# Side-chain changes in a nanobody against a Bacillota carrier domain-containing protein

The target was a carrier domain-containing protein from Bacillota.

Target sequence: MKELMEILEDLLPGIPLEGRTDLVESGDLDSMTILNLISDISDEFDVEIPVSEVVPENFQSPEAIMALIEKLQ

Starting nanobody, numbered sequentially along the chain: QVQLVESGGGLVQAGDSLRLSCAASGRTDSIIIWGWFRQAPGKERERVASINFFLRTTDYADSVKGRFTISRDNAKRTLYLQMNTLKPEDTAVYYCAALALDISTYWGQGTQVTVSS

Predicted complex (target, then binder):
């Protein structure tokens, strides 16, 4: 989680992450940012995220993103 | 890697219809955004229509709304652009492009569409 939060803070500077469940719905995580996030996650956690998992529901909150990472580990 | 090959361009008259195809091969399961761009002589390349598979949205340039329809046949790994009510200002080289999970944008070779009045 700490490593994930650092990645998110780098990609979304100045955007509060705490308690968010709408990161994609709000537009804060746009399509290019999502691709950069996936690249950073893949490098940090040594996972490959399949395209079937690249859906808005998996990226709406830091907790949802971390759950996806843990499922792929 | 993704390879894209366009087909279906040609010379038509104003008011005609034309359907472009873009066949994809390689890691086509990695495509996140798949769309059509065009470039007229002396102009910048512009987005015509695209499908965003992550956001589940379809976007069109204002100049083509109501006339062009983008669609996908997943089984054939092919993207289509149905162009109705063509105008001379639609004359351009049309490119198929895909943005993939590896953050790379893949482009086809382009297909010429010429609309005479």
């Amino acid at each position: 989680m700490k490593e994930l939060m650092e990645i998110l803070e780098d990609l979304l500077p100045g955007i509060p992450l705490e308690g968010r469940t709408d990161l994609v719905e709000s537009g804060d995580l746009d399509s290019m940012t999502i691709l950069n996030l996936i690249s950073d996650i893949s490098d940090e956690f040594d996972v490959e995220i399949p395209v079937s998992e690249v859906v808005p529901e998996n990226f709406q909150s830091p907790e949802a993103i971390m759950a996806l990472i843990e499922k792929l580990q | 890697q993704v390879q894209l090959v366009e087909s279906g361009g040609g010379l038509v008259q104003a008011g005609d219809s034309l359907r472009l195809s873009c066949a994809a091969s390689g890691r086509t399961d990695s495509i996140i955004i798949w769309g059509w761009f065009r470039q007229a002589p002396g102009k910048e390349r512009e987005r015509v229509a695209s499908i965003n598979f992550f956001l589940r949205t379809t976007d069109y340039a204002d100049s083509v709304k109501g006339r062009f329809t983008i669609s996908r046949d997943n089984a054939k790994r092919t993207l289509y652009l149905q162009m109705n009510t063509l105008k001379p200002e639609d004359t351009a080289v049309y490119y198929c492009a895909a943005l993939a999970l590896d953050i790379s944008t893949y482009w086809g070779q382009g297909t010429q569409v010429t609309v005479s009045s």

None of these binders was made or assayed; all structures and effects on binding are computed predictions.

## F54I/R56N

In the binder's CDR2 loop, Phe54 lay against target Val24, Ile34, Val54, Val55, Pro56 and Phe59, while Arg56 formed a salt bridge with target Glu57. Changing them to isoleucine and asparagine decreased predicted affinity, so the starting sequence remained the working design. The mutant could not be placed reliably on the target. Losing the ring, the charge or both may have been responsible.

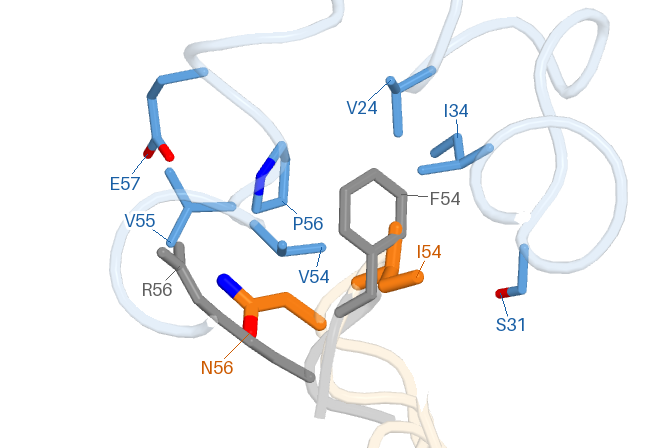
F54I/R56N, with old side chains gray, new ones orange and target residues blue, including Val24, Ile34 and Glu57. These views use one predicted model apiece and draw its polar contacts as dashes; some don't hold up in repeat predictions, and the text doesn't count them.

## A100V/L101I

In CDR3, Ala100 grazed target Leu35, and Leu101 rested on target Val51 and Val54. Predicted affinity increased, and both changes entered the working design. Val100 still only grazed Leu35, while Ile101 packed against Val51. These contacts did not explain the gain, though β-branched residues may have steadied the loop.

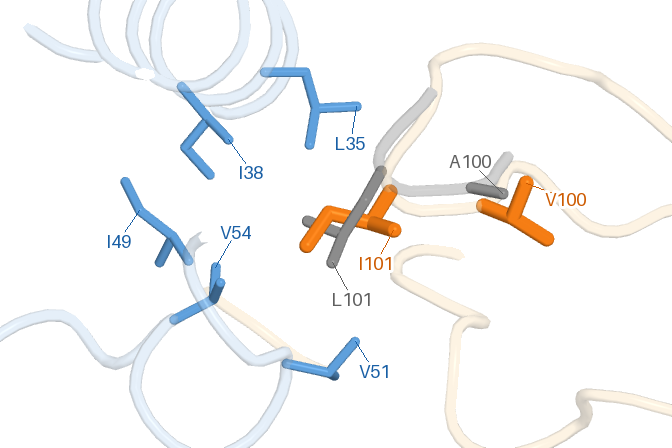
A100V/L101I beside target Leu35, Ile38, Val51 and Val54.

## I101V/I103N

Binder Ile101 touched target Val51, and Ile103 covered target Met32, Leu35 and Asn36. Shortening the first and making the second polar lowered predicted affinity. Val101 met Ile38, Asn103 kept Leu35 and hydrogen-bonded to Asn36, and binder Ile32 reached target Val54. The new contacts perhaps failed to repay the lost nonpolar surface.

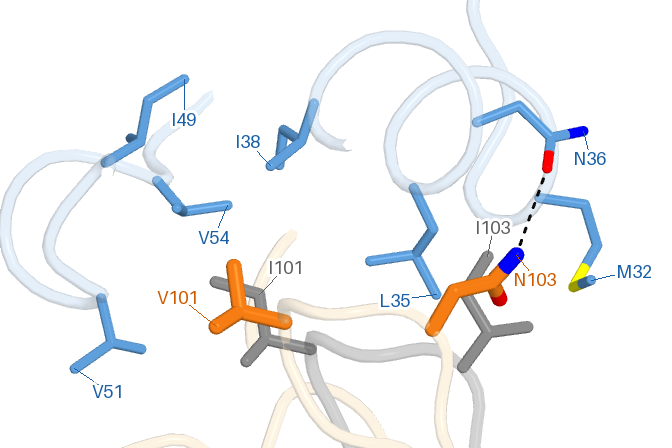
I101V/I103N with target Met32, Leu35, Asn36, Ile38 and Val51.

## F54W/I103W

Tryptophan replaced both Phe54, on the hydrophobic patch around target Ile34, and Ile103, on the target helix bearing Leu35. Predicted affinity fell sharply, and no dependable binding geometry emerged. One or both indole rings were probably too bulky.

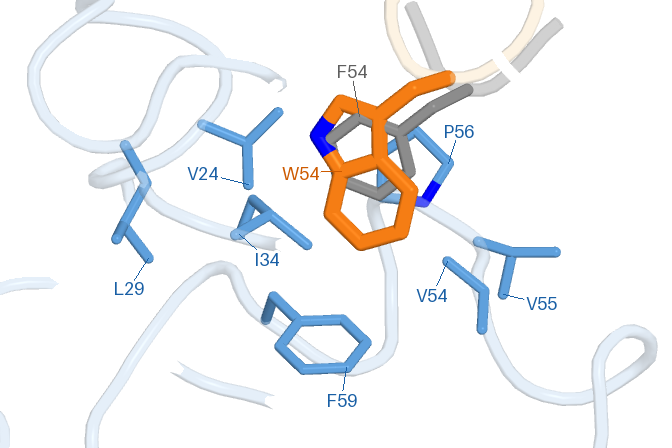
F54W among target Val24, Leu29, Ile34, Pro56 and Phe59.

## S30L/N52G

Ser30 in CDR1 brushed target Val51, and Asn52 in CDR2 hydrogen-bonded to target Ser31. The double mutant showed a large decrease in predicted affinity, and its position on the target was uncertain. Glycine cannot make a side-chain hydrogen bond, a plausible cause, although the larger Leu30 may have contributed.

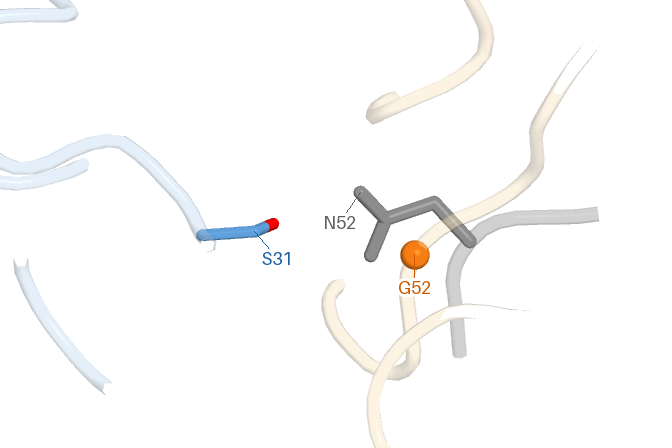
N52G next to target Ser31.

## L55Q

Binder Leu55 made only glancing contact with target Val24 and Ser31. With glutamine there, predicted affinity decreased. Gln55 lightly touched target Leu29, Asp30 and Ser31, and such marginal contacts offered no clear explanation.

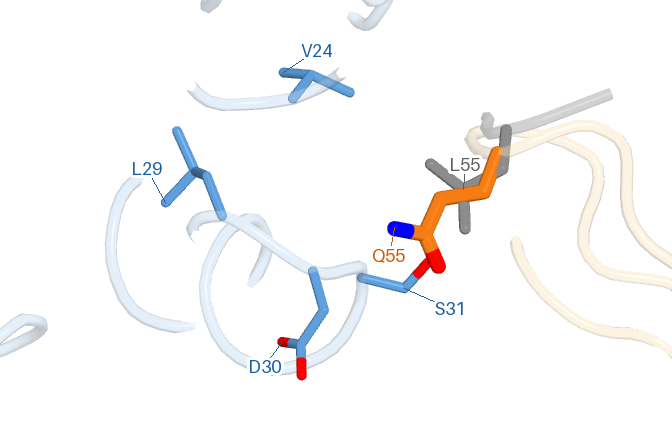
L55Q near target Val24, Leu29, Asp30 and Ser31.

## I32L/L55S

This mutant changed Ile32, which leaned on target Leu35 from CDR1, and Leu55, at the fringe of target Val24 and Ser31. A steep drop in predicted affinity followed, with no reliable model of the complex. Altered branching at position 32 or lost hydrophobic bulk at 55 could have been the cause.

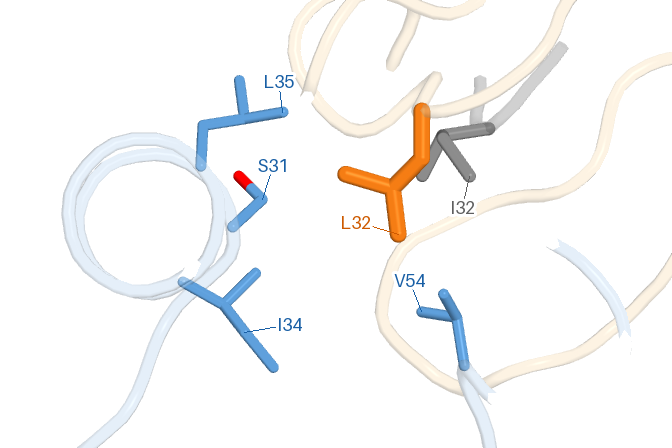
I32L with target Ser31, Ile34, Leu35 and Val54.

## N52D

Binder Asn52, the hydrogen-bond partner of target Ser31, became the similarly shaped aspartate. Predicted affinity increased greatly, and the change was kept. Asp52 retained the bond, and binder Phe54 now also packed against Ser31. A charged carboxylate probably accepted the serine's hydrogen bond more strongly than the neutral amide had.

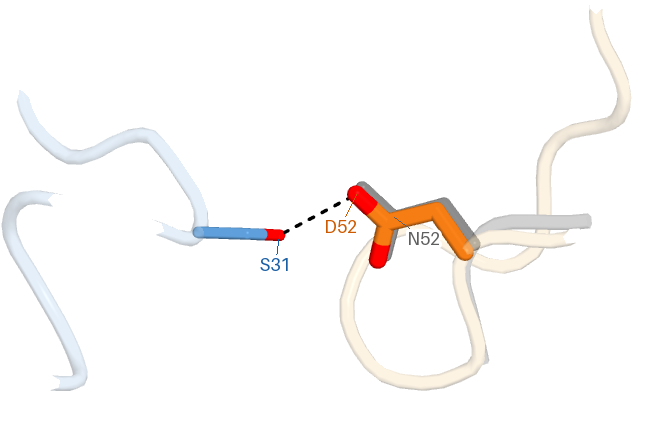
N52D beside target Ser31.

## I103K

Lysine replaced Ile103, which in the working design now lay against target Leu35 and Asn36. This raised predicted affinity and was carried forward. Lys103 kept the Leu35 contact and hydrogen-bonded to Asn36, while binder Leu99 gained contact with target Met32. Lysine likely suited this mixed surface by offering a long nonpolar stem and a polar tip, whereas the asparagine tried earlier had little stem.

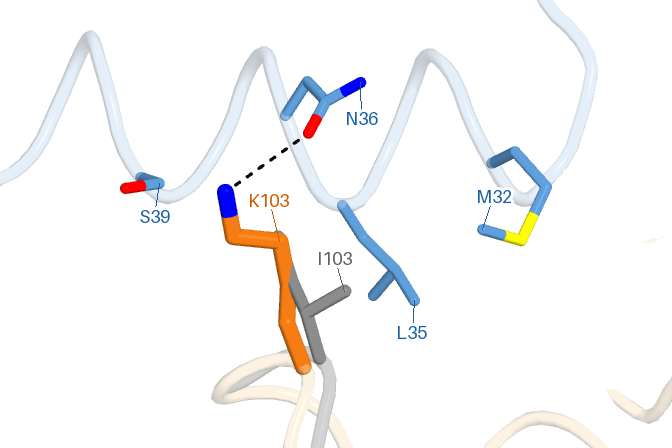
I103K with target Met32, Leu35, Asn36 and Ser39.

## F54W/I101M

Phe54 occupied its hydrophobic patch, and Ile101 by now touched target Ile38, Val51 and Val54. Substituting tryptophan and methionine decreased predicted affinity greatly. Yet Met101 kept the same partners, and Trp54 added target Asp30 and a hydrogen bond to the backbone of target Leu29. Binder Asp29 and Leu55 also gained packing against target Val51 and Asp30, respectively. Extra contacts need not mean a better fit: crowding by the indole or the flexibility of methionine may have outweighed them.

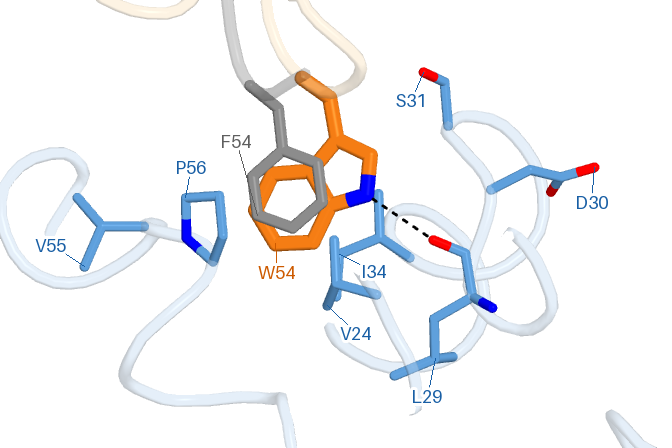
F54W among target Val24, Leu29, Asp30, Ser31 and Ile34.

## D52N/L55I

Asp52, bonded to target Ser31, reverted to asparagine, and Leu55, skimming target Val24 and Ser31, became isoleucine. The decrease in predicted affinity was large. Asn52 kept the hydrogen bond, but Phe54 lost its packing against Ser31, and Ile55 brushed target Val24 and Pro56. Undoing N52D probably accounted for part of the loss.

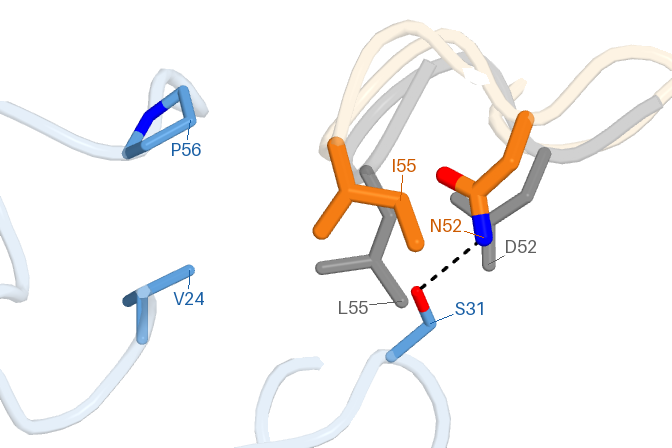
D52N/L55I near target Val24, Ser31 and Pro56.

## S104A

Ser104 in CDR3 had no lasting contact with the target. Alanine left predicted affinity essentially unchanged, and serine was retained. Ala104 likewise found no steady partner, suggesting that the hydroxyl mattered little.

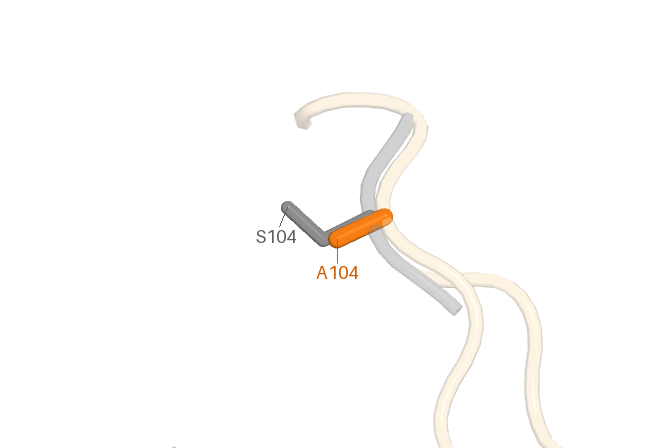
S104A, with no target residue near enough to draw.

## L99G

Binder Leu99 sat against target Met32 and Leu35. Removing its side chain sharply reduced predicted affinity. Gly99 made no stable contact, although Lys103 picked up target Ser39. The change likely left a hydrophobic gap and may also have loosened CDR3.

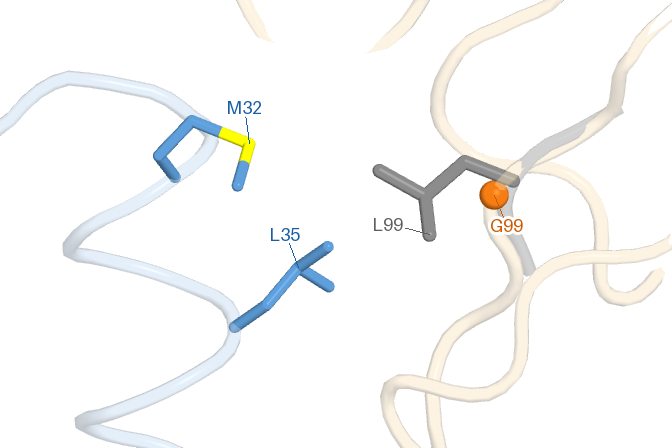
L99G beside target Met32 and Leu35.

## F54M

The ring of binder Phe54 spanned target Val24, Ser31, Ile34, Val54, Val55, Pro56 and Phe59. Predicted affinity decreased when methionine took its place. Met54 reached only target Ser31, Ile34, Leu35 and Val54, and Leu99 lost target Met32. A slim, flexible chain apparently could not cover the patch as the flat ring did.

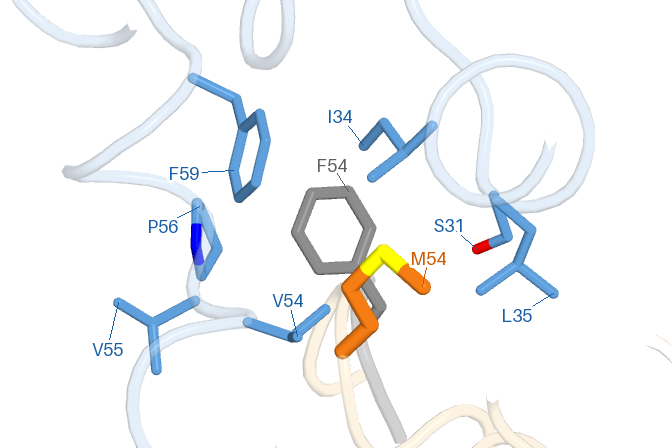
F54M among target Ser31, Ile34, Leu35, Val54 and Phe59.

## L55I

Leu55, in light contact with target Val24 and Ser31, was changed to isoleucine on its own. The mutant had lower predicted affinity. Its contacts were the same and so gave no reason; branching nearer the backbone may have disturbed CDR2.

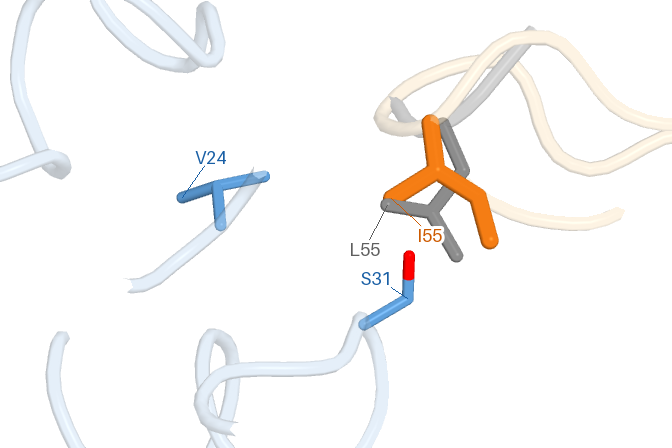
L55I near target Val24 and Ser31.

## D52N/F54L

Asparagine replaced Asp52 at target Ser31, and leucine replaced Phe54 on the adjoining patch. Together they decreased predicted affinity. The hydrogen bond survived, but Leu54 touched only target Ser31, Ile34 and Val54, and Leu99 lost target Met32. Both the missing charge and the reduced coverage may have counted.

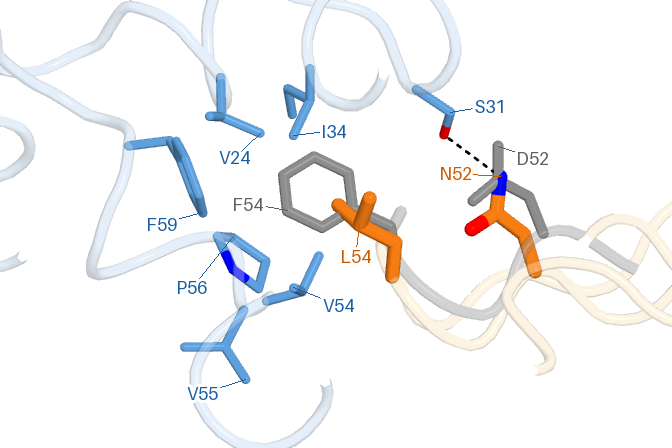
D52N/F54L with target Val24, Ser31, Ile34, Val54 and Phe59.

## F54H

Histidine was substituted for Phe54, whose ring lay among target Val24, Ile34, Phe59 and their neighbors. Predicted affinity dropped steeply, and the complex could not be modelled with confidence. The smaller, polar imidazole was probably a poor match for this largely nonpolar surface.

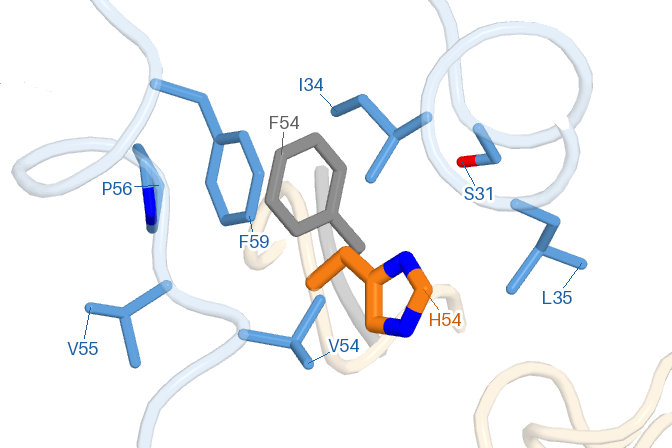
F54H among target Ile34, Val54, Val55, Pro56 and Phe59.

## L55I/L99I

Two binder leucines became isoleucine: Leu55, which grazed target Val24 and Ser31, and Leu99, which pressed against target Met32 and Leu35. The result was a decrease in predicted affinity. Ile55 kept its faint contacts, while Ile99 only skimmed Met32 and Leu35. That looser fit may have contributed, but L55I alone had also been unfavorable.

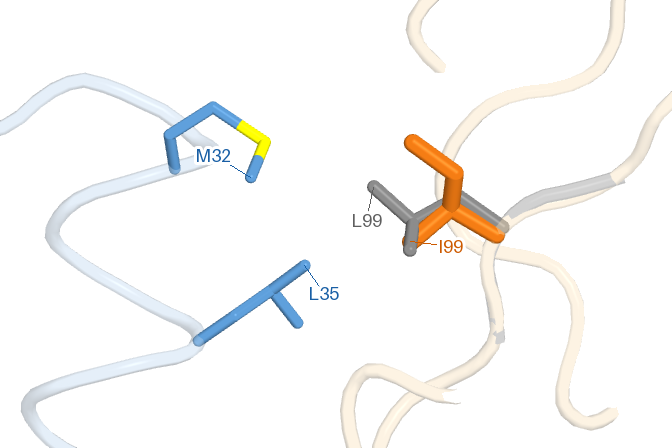
L99I beside target Met32 and Leu35.

## The final design and what the target favors

The best design carried N52D/A100V/L101I/I103K. Its predicted affinity was far above that of the starting nanobody, and its interface was modelled with confidence.

Final sequence: QVQLVESGGGLVQAGDSLRLSCAASGRTDSIIIWGWFRQAPGKERERVASIDFFLRTTDYADSVKGRFTISRDNAKRTLYLQMNTLKPEDTAVYYCAALVIDKSTYWGQGTQVTVSS

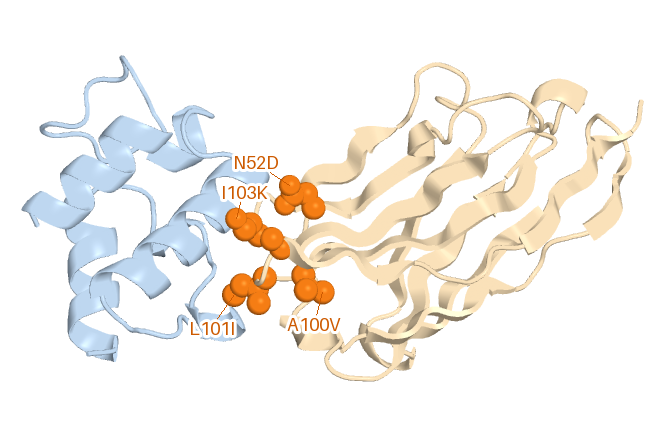
The final complex, with the target pale blue, the binder pale orange and side chains that differ from the start as orange spheres.

Binder positions 52, 54, 99, 101 and 103 carried the modelled interface. In CDR2, the predictions favored aspartate at 52 to bond with target Ser31, and phenylalanine at 54 to cover the hydrophobic patch around target Val24, Ile34 and Phe59. In CDR3, they favored leucine at 99 against target Met32 and Leu35, and lysine at 103, lying along Leu35 and bonding to Asn36. Isoleucine at 101 fitted against target Ile38, Val51 and Val54, although its benefit was seen only together with Val100.

The predictions argued against a slimmer or more polar residue at 54, against removing the side chain at 99, and against replacing Leu55 despite its light contacts. Tryptophan at 54 also fared poorly in both double mutants that contained it, even when it added contacts.